Antibody Fv variants against a DUF6950 domain-containing protein

The surface that this antibody Fv covered on its target, a DUF6950 domain-containing protein, consisted of largely hydrophobic strands together with helices and loops bearing charged side chains. All structures and outcomes here were computed, so stronger or weaker binding describes the quality of a predicted interface and rests on no experiment.

Target sequence: MADPDWSHHCGDLWRAHVLAATGRDICDIVGPSPRRARDWVAMMRRLGVRDMAGVIAAVHGLAIDTRRARRGDIVQIGWAIGVCRGELAEFYGGVMVPAKRTERAWQLQTLLHILPFRSNNSLPALH

Starting Fv: VH: QVQLVQSGAEVKKPGASVKVSCKASGYNFPRNLLNWMRQAPGQGLEWMGWILAALRVFKYADKFQGRVTFTLDTSISTAYMELSRLRSDDTAVYYCARTSLEDDVIDYWGQGTLVTVSS VL: DVVMTQSPLSLPVTLGQPASISCRSSQSLLDIFGENILHWYLQKPGQSPQLLIYKASNRFSGVPDRFSGSGSGTDFTLKISRVEAEDVGVYYCMQDLLEPLTFGQGTKLEIK

Predicted structure:
């Protein structure tokens, strides 16, 4: 076991990957990075979702069939979040899992599913 | 050399629980799946679920959901399977088996643990 | 669930003769990468199962070359070119494409 504080690296790969691939920070969408398991529960409550799949969907939209996941797509197994690398998916700590064993996937490109933030009296804030 | 060594045979009464251990050696235990199967006397094999220790992910076959619990002691490369509310038809040999994620196949099995449930 | 059907269920064979075991699945076991996720195991008397053939046709390390597997999609065959005494046991096919993992009912090979 490399790190007992699993809440930090649960989302770290996901965040770093999306930022590197798109220039977008998922924390602008879902809020501050969790530090503990209870921070994830608070995030889910804030987003109105019931599980990790809901958190990922808030960023990437509708899940796709895991058998159709492409390199760079986001995948899930249990509560763990990973990145599809082809036949394999990468999870935190460099753990590689065959992509077919993942439960859900999301297209990286659906990241353009942006939740606009509207300022109080300004239409230009919607750009 | 890959080895999976299981705990010894158990005799239980209906309604009790049993906990079977599986100690792994000779490979990277946390980075490969560990499956649990059972085989009733004179019967075929039945998959119960698997564990991926590195991610602490536990998958249970629907048939056993609610009665089986997997746990880990990663410091000694050991997995545990606990089956509760035992019935006579839970009498079986219970196996742990590794899925090598490199080849994505179940390749090595423990020696089996006979659990007998009798009144 | 994927149903795995083996035939025959009982297979008496004379030493040195070939043997053939059929396995059929209720749905295709071909994955999107073109691999058949079908494996063969032998459970010798009093032992745990051991892997013989994986992904339809690949022999596992240490398995004699008299064992071979073939087939695709829903129909698979395990062949033993010349049966030896140590081949006695129950042969299982198993699919790992879809959970739950499911096994055939087994083929008991005996020397006649």
């Amino acid at each position: 076991m490399a790190d007992p504080d699993w809440s930090h690296h649960c989302g770290d790969l996901w965040r770093a990957h999306v930022l590197a691939a798109t220039g977008r920070d998922i924390c602008d969408i879902v809020g501050p990075s969790p530090r503990r398991a209870r921070d994830w529960v608070a995030m889910m409550r804030r987003l109105g979702v019931r599980d990790m799949a809901g958190v990922i969907a808030a960023v990437h939209g509708l899940a796709i069939d895991t058998r159709r996941a492409r390199r760079g797509d986001i995948v899930q197994i249990g509560w763990a979040i990973g990145v599809c690398r082809g036949e394999l998916a990468e999870f935190y700590g460099g753990v590689m899992v065959p992509a077919k064993r993942t439960e859900r996937a999301w297209q990286l490109q659906t990241l353009l599913h942006i939740l606009p933030f509207r300022s109080n009296n300004s239409l230009p804030a919607l750009h | 050399q890959v080895q999976l060594v299981q705990s010894g045979a158990e005799v239980k009464k209906p309604g009790a629980s049993v906990k079977v251990s599986c100690k792994a050696s000779g490979y990277n235990f946390p980075r490969n799946l560990l499956n649990w199967m059972r085989q009733a006397p004179g019967q075929g094999l039945e998959w119960m679920g698997w564990i991926l220790a590195a991610l602490r992910v536990f998958k249970y076959a629907d048939k056993f959901q609610g009665r089986v619990t997997f746990t880990l002691d990663t410091s000694i490369s050991t997995a545990y399977m606990e089956l509760s509310r035992l019935r006579s038809d839970d009498t079986a040999v219970y196996y742990c088996a590794r899925t090598s994620l490199e080849d994505d196949v179940i390749d090595y099995w423990g020696q089996g643990t006979l659990v007998t449930v009798s009144s | 669930d994927v149903v795995m059907t083996q035939s025959p269920l009982s297979l008496p064979v004379t030493l040195g003769q070939p043997a053939s075991i059929s396995c059929r699945s209720s749905q295709s076991l071909l994955d999107i990468f073109g691999e058949n996720i079908l494996h063969w195991y032998l459970q010798k008397p009093g032992q745990s199962p051991q892997l013989l053939i994986y992904k339809a046709s690949n022999r596992f390390s240490g398995v004699p070359d008299r064992f071979s597997g073939s087939g695709s999609g829903t129909d698979f065959t395990l062949k033993i070119s010349r049966v030896e005494a140590e081949d006695v046991g129950v042969y299982y096919c198993m699919q790992d494409l879809l959970e739950p993992l499911t096994f055939g009912q087994g083929t008991k090979l005996e020397i006649k």

Residues were numbered sequentially along each chain, not by an antibody numbering scheme. Each step made one replacement in the parent sequence, meaning the best design up to that point, and was judged against it.

The first step changed heavy leucine 55 to tyrosine, and predicted binding was far weaker. In CDR-H2, the leucine had rested against Ala80, Phe91, Tyr92 and Val95 of the target. The variant could not be placed reliably, so its contacts were unknown, but a larger ring with a polar tip may have fitted this hydrophobic patch poorly.

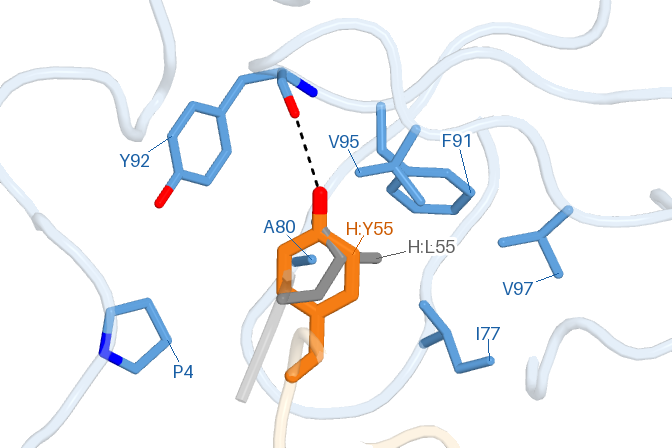
Heavy leucine 55 to tyrosine, with the old side chain in gray, the new one in orange and target residues, including Ala80, Phe91, Tyr92 and Val95, in blue. Throughout, dashed lines are the polar contacts of just the one model drawn; the text goes by what most predictions agree on, which may be fewer bonds.

Changing light aspartate 96 to lysine also made predicted binding much weaker. This CDR-L3 aspartate had formed a salt bridge with target Arg101 and a backbone hydrogen bond to target Lys100. No trustworthy arrangement emerged for the lysine variant, plausibly because the two basic target residues repelled the new positive charge.

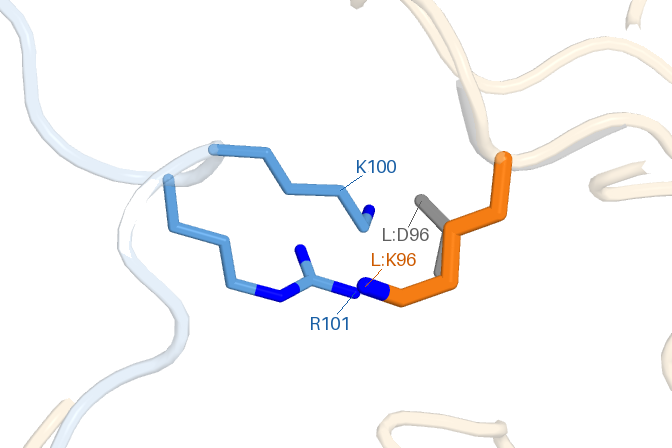
Light aspartate 96 to lysine, overlaid on the parent's pose beside target Lys100 and Arg101.

With the replacement of light glutamate 35 to asparagine, predicted binding became far stronger. The glutamate, in CDR-L1, had made no lasting contact, whereas the asparagine hydrogen-bonded to target Glu87. Light Lys55 also gained a salt bridge to Glu87 and heavy Leu101 reached target Met96, although heavy Asp104 lost its bridge to target Arg101. A neutral amide probably relieved repulsion between two acids while supplying a hydrogen-bond donor. This variant became the parent sequence.

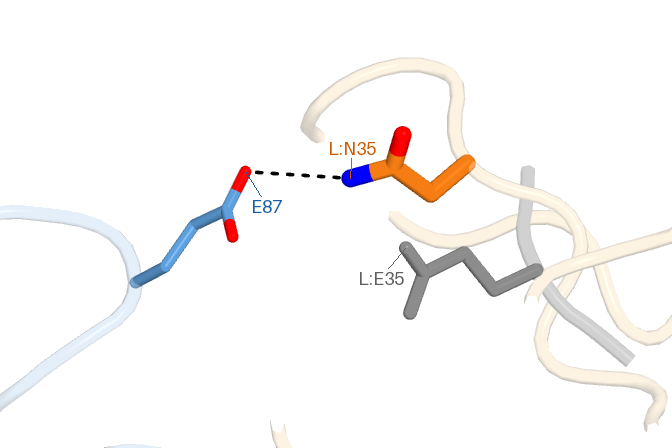
Light glutamate 35 to asparagine, shown with target Glu87.

Heavy alanine 54 to isoleucine, in CDR-H2, gave weaker predicted binding. Both side chains lay against target Val95, but with isoleucine, heavy Arg31 lost its hydrogen bonds to the backbone of target Gly93 and Gly94. The added bulk may have nudged the heavy chain away from that stretch.

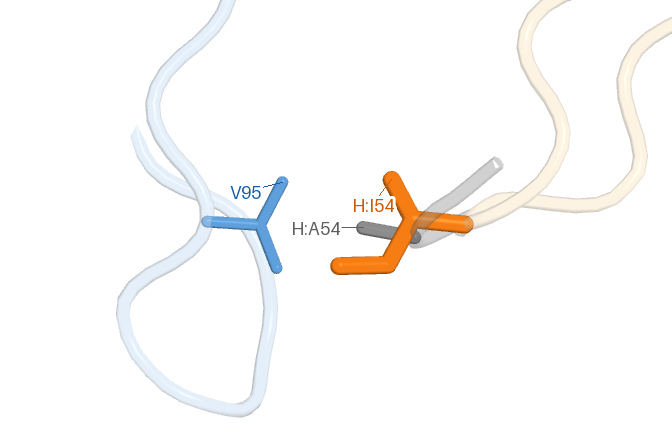
Heavy alanine 54 to isoleucine, next to target Val95.

Predicted binding was much weaker after the next step, heavy arginine 31 to asparagine. The CDR-H1 arginine had hydrogen-bonded to the backbone of target Gly93 and Gly94, while the asparagine only grazed target Val95. The bridge from light Lys55 to target Glu87 disappeared too. Glycines leave the backbone accessible, and asparagine, though a donor, was presumably too short to reach it.

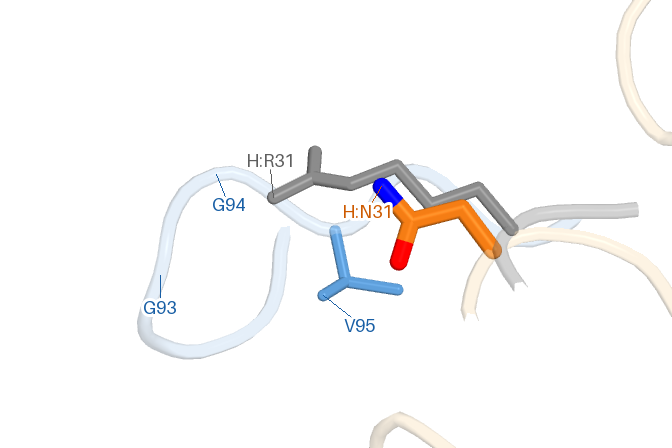
Heavy arginine 31 to asparagine, with target Gly93, Gly94 and Val95.

Trimming light leucine 97 to alanine left predicted binding about the same. The CDR-L3 leucine had only brushed target Arg67, Lys100 and Arg101, and the alanine still brushed the first two, suggesting that this side chain contributed little. The parent sequence kept its leucine.

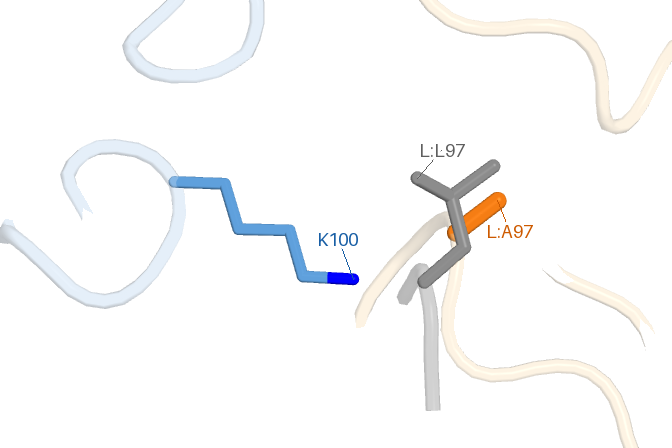
Light leucine 97 to alanine, near target Lys100.

In CDR-L2, light lysine 55 to arginine weakened predicted binding. The lysine had formed a salt bridge with target Glu87, but the arginine found no stable partner on the target. Since the charge was unchanged, the length or shape of the side chain seemed to matter.

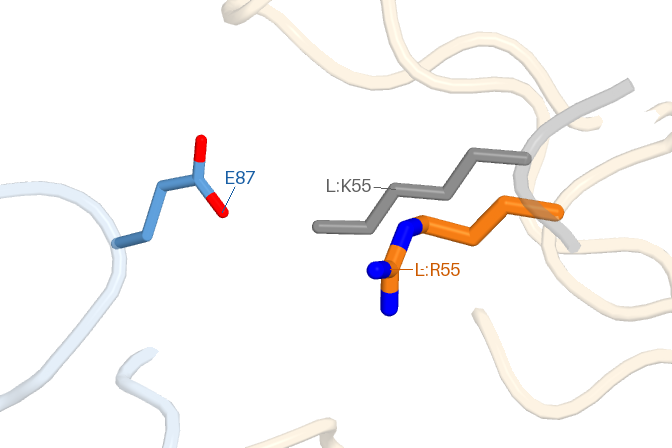
Light lysine 55 to arginine, alongside target Glu87.

Light aspartate 96 to tyrosine made no appreciable difference to predicted binding, and was not carried forward. The tyrosine kept a backbone hydrogen bond to target Arg101 and leaned against that residue in place of the salt bridge. Light Glu99 also lost its bridge to Arg101, while heavy Asp104 gained one and light Asp31 paired with target Lys100. Set beside the earlier lysine variant, this suggested that the position could do without an acid but tolerated a positive charge poorly.

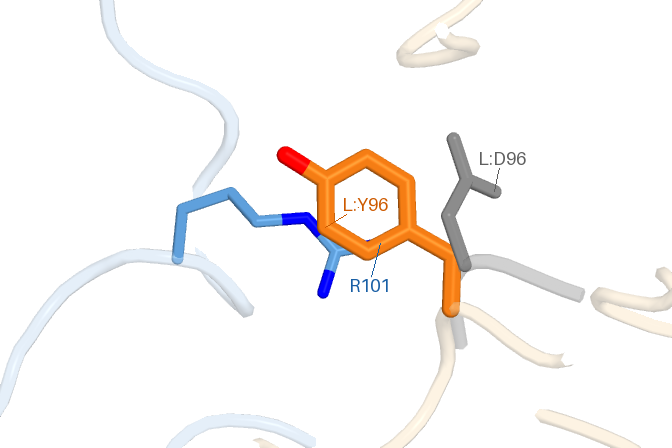
Light aspartate 96 to tyrosine, with target Arg101.

Weaker predicted binding followed the change of heavy arginine 31 to isoleucine. The hydrogen bonds to target Gly93 and Gly94 gave way to a glancing contact with target Met96, and light Asn35 and Lys55 both let go of target Glu87. Neither a shorter polar residue nor a hydrophobic one had matched arginine, which pointed to a need for both reach and hydrogen-bond donors.

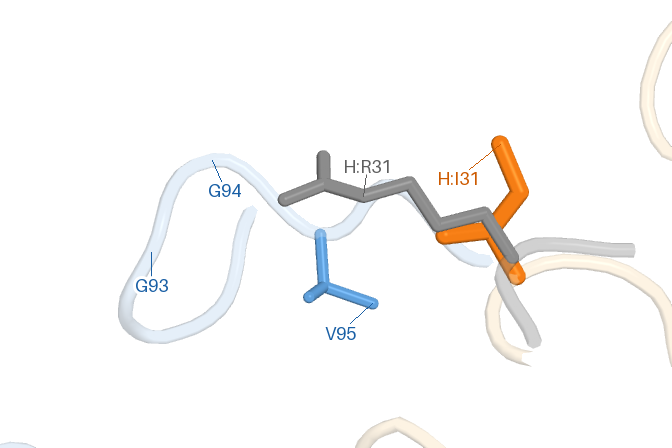
Heavy arginine 31 to isoleucine, beside target Gly93, Gly94 and Val95.

The step from light leucine 98 to tyrosine produced stronger predicted binding. Both residues sat against target Arg67 from CDR-L3, but an aromatic ring can interact favorably with arginine's flat, charged end, which may explain the gain. Target Arg101 also picked up a backbone hydrogen bond with light Leu97 and a contact with heavy Leu33. On the other hand, light Asp96 lost its salt bridge to Arg101, and light Asp31 came close to the like-charged target Glu87. The tyrosine joined light Asn35 in the parent sequence.

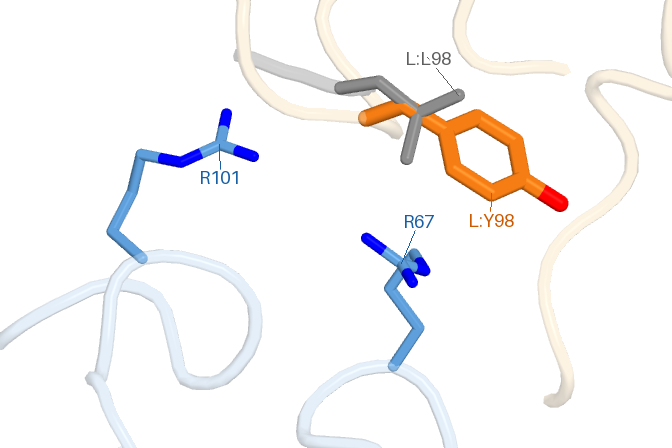
Light leucine 98 to tyrosine, with target Arg67 and Arg101.

Predicted binding was essentially unchanged by light isoleucine 37 to phenylalanine, in CDR-L1. The ring settled against target Lys100, which the isoleucine had scarcely reached, and light Asp31 was no longer close to target Glu87. The contacts did not explain why these changes brought no benefit, and the isoleucine stayed.

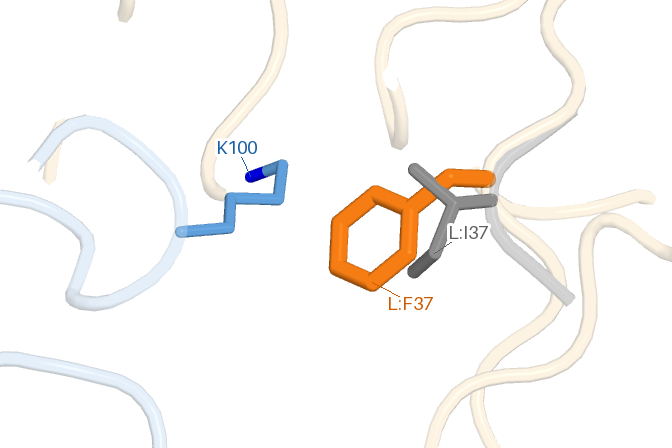
Light isoleucine 37 to phenylalanine, next to target Lys100.

In the same loop, light isoleucine 32 to lysine led to weaker predicted binding. The isoleucine had lain against target Arg68 and Arg70. The lysine instead touched target Arg67 and hydrogen-bonded to the backbone of Arg67 and Ala69, while light Asn35 lost its bond to target Glu87. That loss, along with a positive charge placed among arginines, may have outweighed the new bonds.

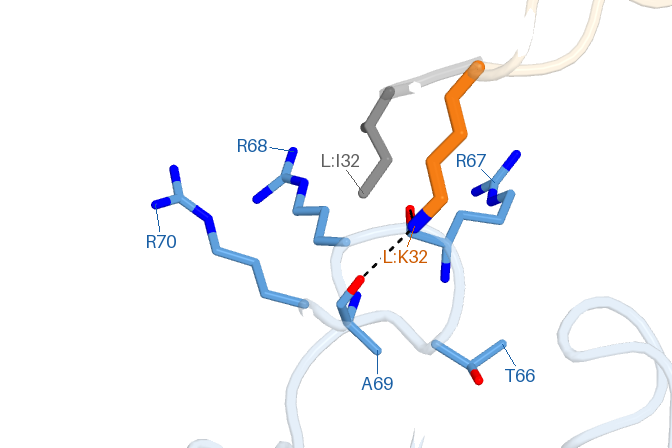
Light isoleucine 32 to lysine, with the target stretch from Thr66 to Arg70.

When the replacement was light tyrosine 98 to aspartate, predicted binding came out weaker. The aspartate stayed in contact with target Arg67 and added a salt bridge to it. However, packing was lost between heavy Leu101 and target Pro98, light Ile32 and target Arg70, and light Leu97 and target Arg67. With tyrosine ahead of both leucine and aspartate, a broad ring appeared more useful here than an opposite charge.

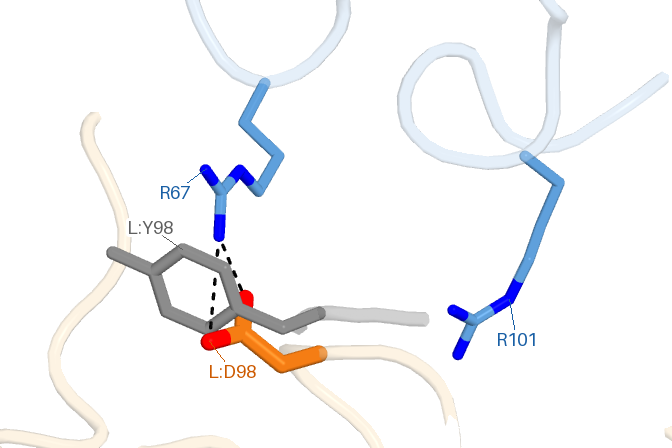
Light tyrosine 98 to aspartate, beside target Arg67 and Arg101.

Shrinking light phenylalanine 33 to valine weakened predicted binding as well. The CDR-L1 ring had covered target Gly86 and Glu87, whereas the valine met only Glu87, probably because it was too small to span that loop.

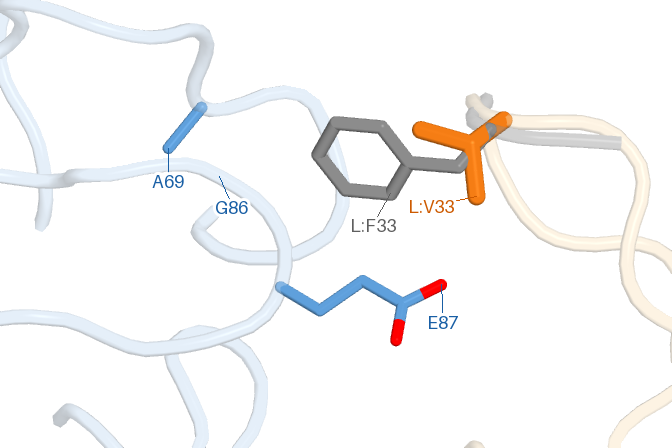
Light phenylalanine 33 to valine, with target Ala69, Gly86 and Glu87.

The best design of the series carried two replacements, light glutamate 35 to asparagine and light leucine 98 to tyrosine. Its predicted binding was far stronger than that of the starting Fv, and its interface was modelled with moderate confidence.

Final Fv: VH: QVQLVQSGAEVKKPGASVKVSCKASGYNFPRNLLNWMRQAPGQGLEWMGWILAALRVFKYADKFQGRVTFTLDTSISTAYMELSRLRSDDTAVYYCARTSLEDDVIDYWGQGTLVTVSS VL: DVVMTQSPLSLPVTLGQPASISCRSSQSLLDIFGNNILHWYLQKPGQSPQLLIYKASNRFSGVPDRFSGSGSGTDFTLKISRVEAEDVGVYYCMQDLYEPLTFGQGTKLEIK

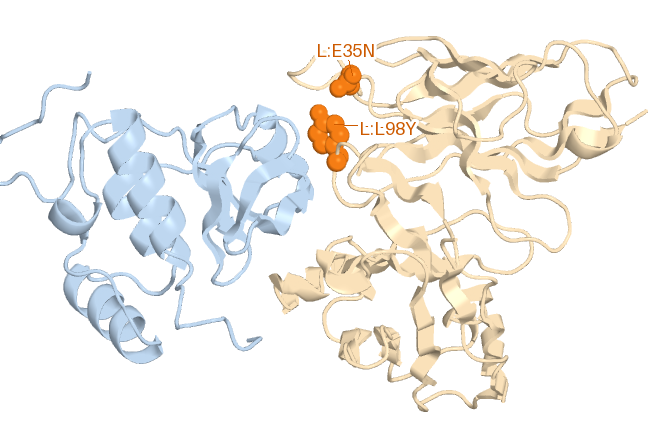
The whole final complex, with the target in pale blue, the binder in pale orange, and light Asn35 and Tyr98 as orange spheres.

On the heavy chain, the predictions favored a long hydrogen-bond donor, Arg31, for the backbone of target Gly93 and Gly94, with a small Ala54 and an aliphatic Leu55 on the hydrophobic patch around target Val95. On the light chain, they favored a neutral Asn35, a broad Phe33 and lysine at position 55 around target Glu87, and an aromatic Tyr98 and a nonpolar Ile32 against target Arg67, Arg68 and Arg70. Heavy Asp104 and light Glu99 paired with target Lys100 and Arg101, though neither was varied.

The predictions argued against extra bulk at heavy 54 and 55, shorter side chains at heavy 31 and light 33, positive charge at light 32 and 96, arginine at light 55, and acids at light 35 and 98.